Designing a nanobody against a YhcH/YjgK/YiaL family protein

The target is a bacterial protein of the YhcH/YjgK/YiaL family, from the Terrabacteria group. Its site consists mostly of strands, with some loops, and is rich in charged and polar side chains. The binder is a 125-residue nanobody. Every complex described here is a computed model, so each outcome is a prediction rather than a measurement.

Target sequence: MIIDKMDNILLYKSMVTNLEAGLNAIKQLEVFEEGKYTFEGGFYMIQKGETKSLEEGTFEAHRKYIDIQIVVDGSEEVAWSDIKDLTTVIEYDDTKDAERFEGDKSHNILVSKDMFYIAFPHDAHRATGHTKEKHSYTKIVMKLPVEA

Starting nanobody: QVQLVESGGGSVQAGGSLRLSCAASGTIRSIEAIGWFRQAPGKEREGVAALRIYGGGTYYADSVKGRFTVSLDNAKNTVYLQMNSLKPEDTALYYCAAAASSEISYFEASDYDYWGQGTQVTVSA

Residues are numbered sequentially along each chain, not by an antibody scheme. Each variant mutates the parent, meaning the best nanobody so far, and is compared with it.

1. E32Q removes the charge from a CDR1 glutamate that forms salt bridges with target K52 and R126. The variant ranks far lower, and the parent stays. No reliable binding arrangement emerges. Glutamine is nearly the same size as glutamate, so the negative charge is probably what this basic patch needs.

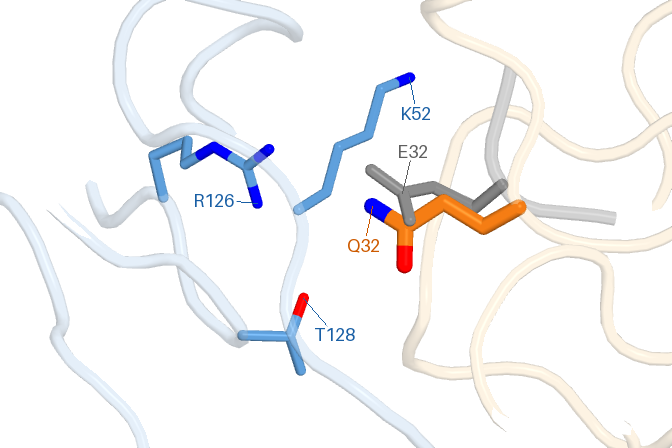
E32Q is shown with target K52, R126 and T128, the old side chain gray, the new one orange and the target residues blue. Each close-up shows one of several predicted models, with close polar atoms joined by dashes; the description keeps to bonds found in a majority of the models.

2. R52N replaces a CDR2 arginine that hydrogen-bonds to the target's Y137 and K48 backbone. This is a much poorer predicted binder and is dropped. The nanobody sits differently, with its N52 only grazing target R100. A short, neutral side chain may offer too little to hold CDR2 in place.

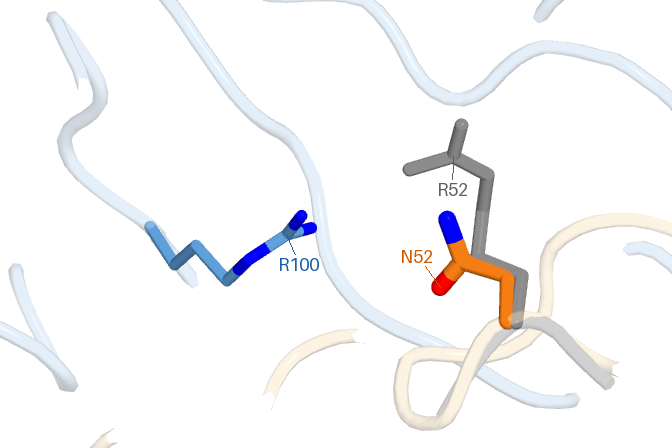
R52N is shown with target R100.

3. Y59F takes the hydroxyl from a CDR2 tyrosine that rests against target E34 and hydrogen-bonds to it. The ranking hardly moves, so tyrosine stays. Phenylalanine still lies against E34, which suggests that the hydrogen bond adds little.

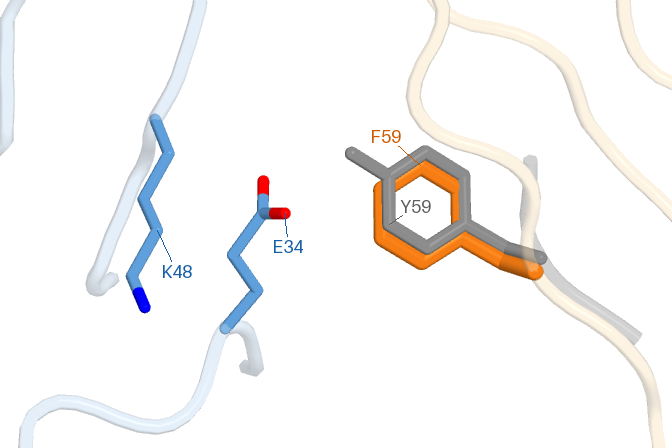
Y59F is shown with target E34 and K48.

4. R52E and Y114D come together. The first reverses the charge of the arginine bonded to target K48 and Y137; the second replaces a CDR3 tyrosine that brushes target I90. The variant ranks higher and becomes the parent. Binder E52 forms a salt bridge with target K52, while D114 has no lasting contact. The nanobody shifts: its S30 meets target I90, its E32 trades target K52 for R100, and its R29 leaves target K52 and E56. The new charge pairing plausibly helps, but neither mutation is tested alone.

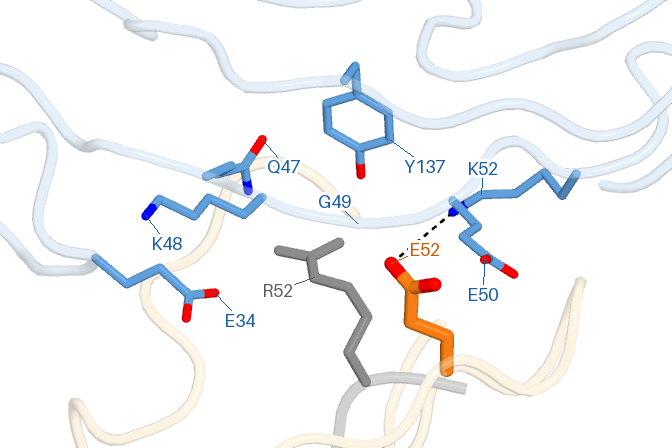
R52E is shown with target residues including K48, K52 and Y137.

5. S102D alters a CDR3 serine that hydrogen-bonds to target E60 and, through a backbone contact, to Q47. It ranks level with the parent and is not kept. Aspartate retains the Q47 bond and forms salt bridges with target K52 and R126, but it lies near the acidic E60, and binder E52 loses its own bridge. The gains and costs probably cancel.

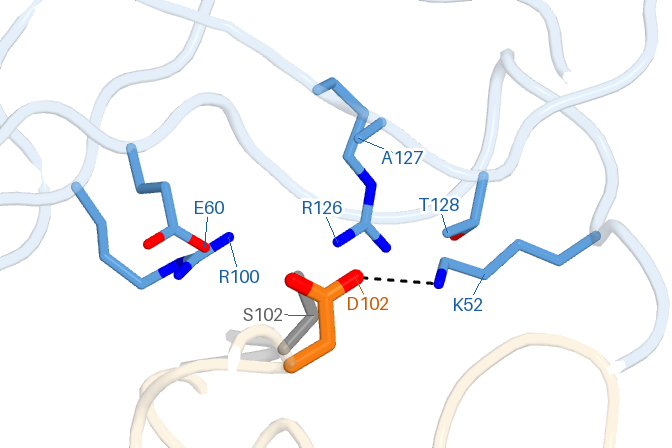
S102D is shown with target residues including K52, E60 and R126.

6. E103H changes a closely surrounded CDR3 glutamate. It forms a salt bridge with target K143, hydrogen-bonds to H62, Q69 and H125, and presses against E60 and V141, despite the like charges of E60 and D67. The variant ranks far lower and is discarded. It cannot be placed on the target with confidence. A bulkier, mostly neutral ring likely cannot satisfy partners arranged around a carboxylate.

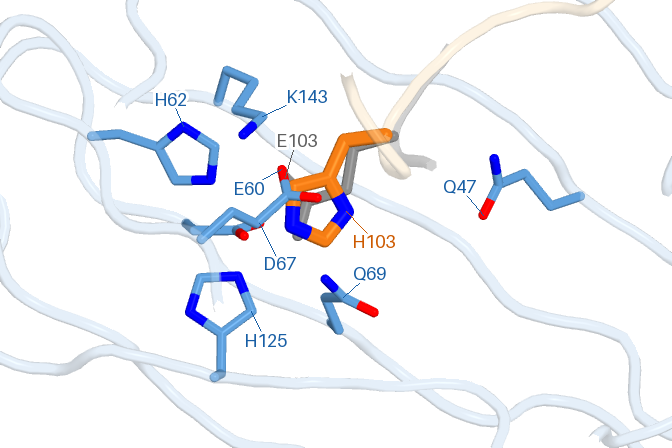
E103H is shown with target residues including H62, Q69, H125 and K143.

7. G55S adds a small side chain to a CDR2 glycine that lightly touches target K52, E56 and K134. The result is a better predicted binder and the new parent. S55 makes a backbone hydrogen bond with target K134. Serine is less flexible than glycine and may also steady the loop.

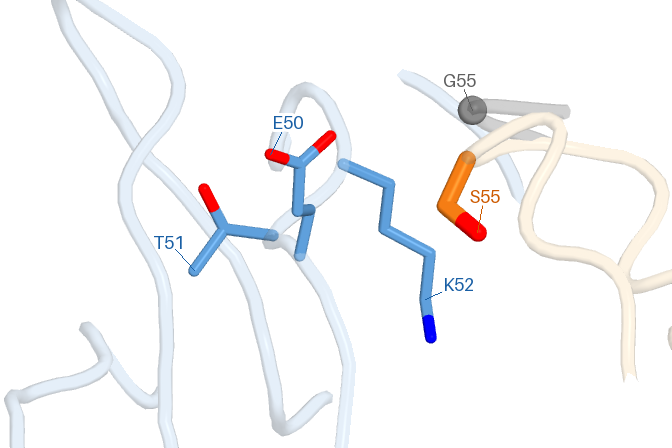
G55S is shown with target E50, T51 and K52.

8. S102R puts a long, positive side chain in place of the serine bonded to target Q47 and E60. The ranking falls sharply, so serine stays. Arginine pairs with target E60 but approaches the positive target R100, and the nanobody binds in another orientation. Bulk and repulsion probably outweigh the new salt bridge.

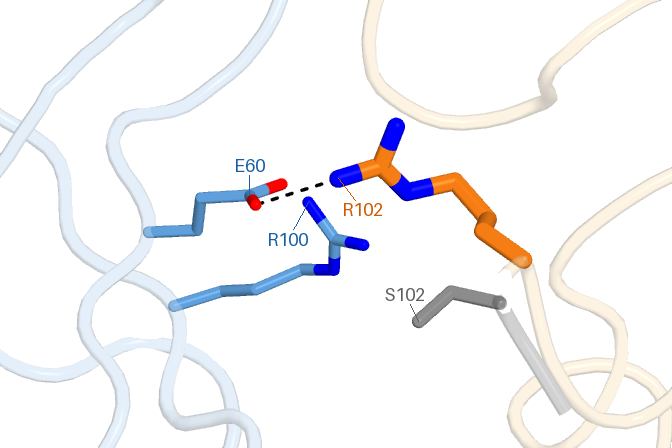
S102R is shown with target E60 and R100.

9. S30L replaces a CDR1 serine lying against target I90. This variant ranks higher and is carried forward. Leucine contacts the same isoleucine, while binder D113 stops resting on target K96. The likely benefit is a better match between nonpolar surfaces.

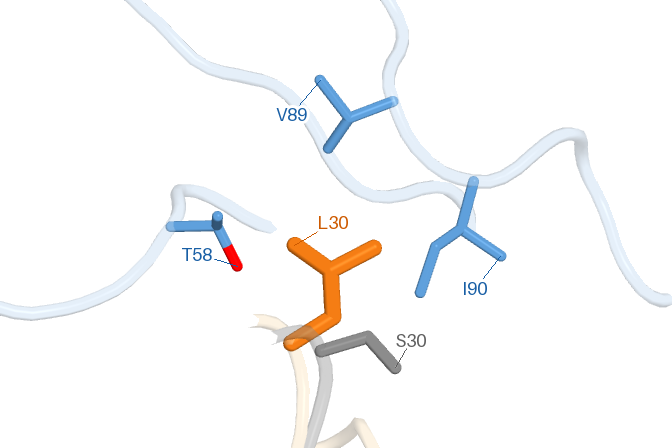
S30L is shown with target T58, V89 and I90.

10. Y54F and D111N are paired. In the parent, Y54 of CDR2 lies across target K52, E56 and G57, and D111 of CDR3 forms a salt bridge with target K36. The pair ranks lower, and neither is kept. F54 preserves the ring contacts, whereas N111 loses the bridge and only skims target K96; other contacts rearrange too. The lost bridge is a plausible cause, though the mutations' effects cannot be separated.

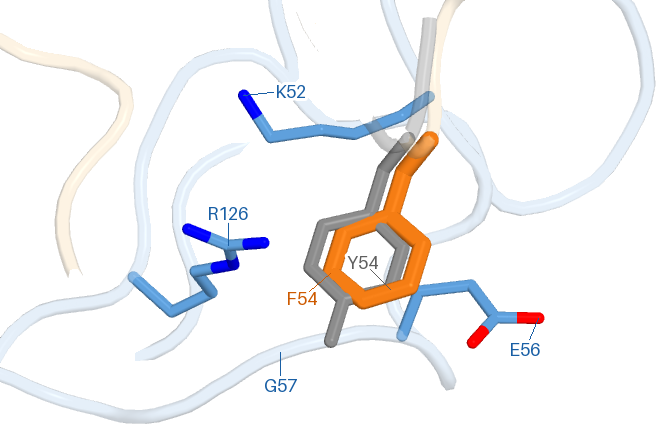
Y54F is shown with target K52, E56, G57 and R126.

11. E103T and D111N neutralize the acids paired with target K143 and K36, respectively. This far poorer predicted binder is set aside. Its model settles on no dependable placement. Threonine is probably too short to reach the glutamate's partners, which fits the result for E103H, but D111N may share the blame.

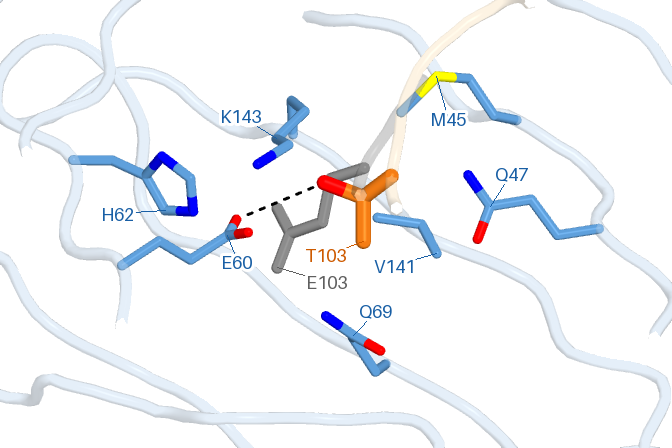
E103T is shown with target residues including H62, Q69, V141 and K143.

12. Y112T shrinks a CDR3 tyrosine that scarcely meets target K96. It ranks far below the parent, which stays. T112 gains a backbone hydrogen bond with K96, and binder L30 reaches target V89. However, binder E52 loses its salt bridge, and binder E32 and Y59 no longer lie snugly against their partners. The tyrosine may support the shape of the nanobody's binding surface.

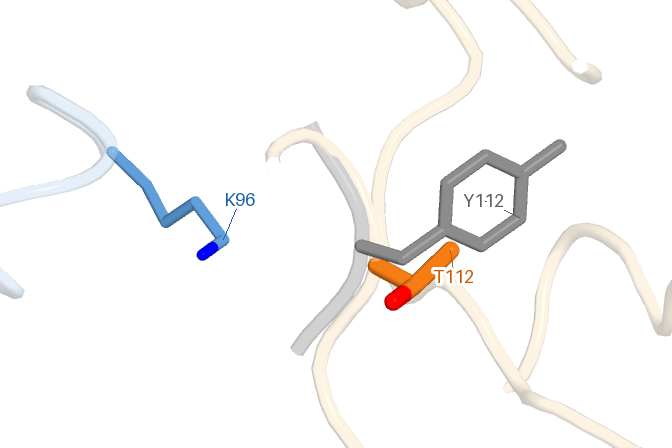
Y112T is shown with target K96.

13. Y59W enlarges the tyrosine that now lies against target E34 and hydrogen-bonds to the K48 backbone. The ranking is essentially unchanged, and so the parent remains. Tryptophan instead hydrogen-bonds to target E34, with some contacts lost elsewhere. As with Y59F, the choice of aromatic ring seems to matter little.

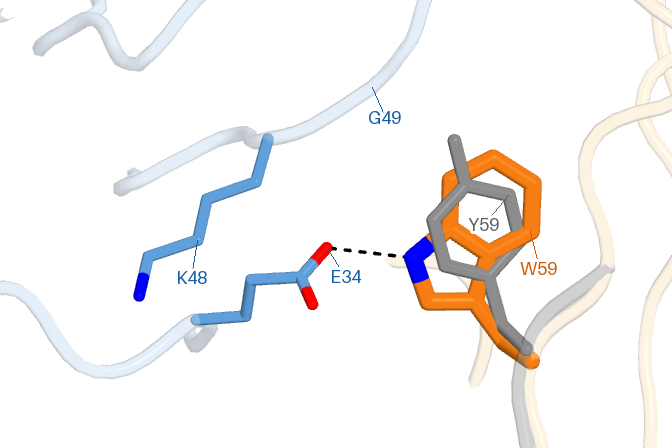
Y59W is shown with target E34, K48 and G49.

14. A100P replaces a CDR3 alanine that makes a backbone hydrogen bond with target R100. The variant is a poorer predicted binder and is dropped. Proline keeps that bond and leans on target I90 and R100. Other contacts are exchanged, with binder S102 and E103 both losing some contact with target E60. The rigid ring may distort this stretch of the loop.

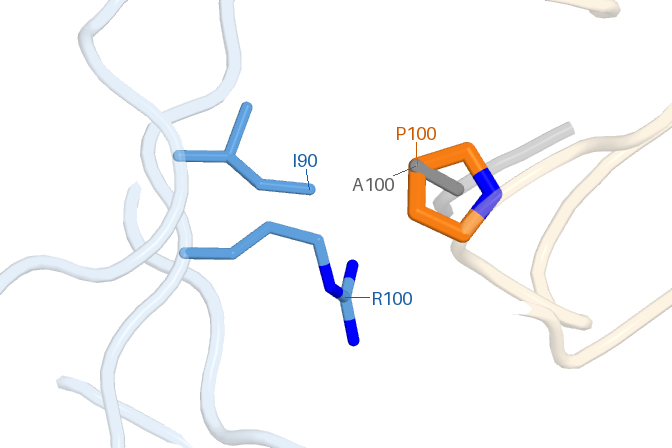
A100P is shown with target I90 and R100.

15. L30F makes the residue beside target I90 aromatic. It ranks about the same, so leucine stays. Phenylalanine spreads over target T58, V89 and I90, while binder E32 no longer rests against target R100. Leucine apparently already supplies most of the useful nonpolar contact.

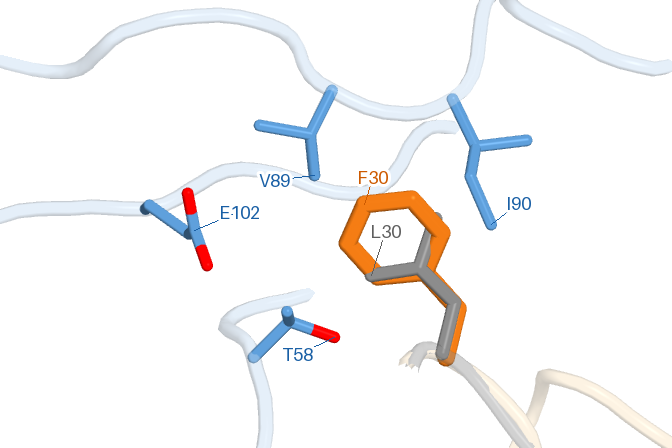
L30F is shown with target T58, V89, I90 and E102.

The best design is variant 9, which carries S30L, R52E, G55S and Y114D. It ranks far higher than the starting nanobody, and its interface is predicted with confidence.

Final nanobody: QVQLVESGGGSVQAGGSLRLSCAASGTIRLIEAIGWFRQAPGKEREGVAALEIYSGGTYYADSVKGRFTVSLDNAKNTVYLQMNSLKPEDTALYYCAAAASSEISYFEASDYDDWGQGTQVTVSA

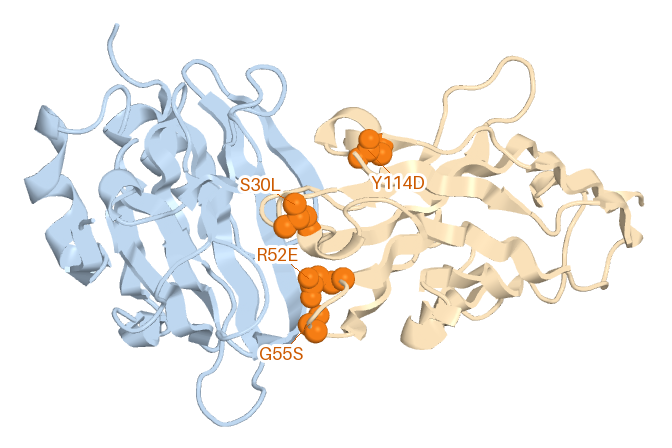
The final complex shows the target in pale blue, the binder in pale orange and the side chains that differ from the start as orange spheres.

The predictions favor acidic binder residues facing the target's basic ones: E103 at target K143 and its polar neighbors, and E32 at target R100 and R126. Binder E52 at target K52 and D111 at target K36 fit this pattern, though their evidence comes from paired mutations. Elsewhere on the binder, the models prefer a nonpolar residue at 30, serine at 55, a small polar or acidic residue at 102 and tyrosine at 112, and they accept each aromatic tried at 59. They argue against neutralizing E32 or E103, and against asparagine at 52, proline at 100, arginine at 102 and threonine at 112.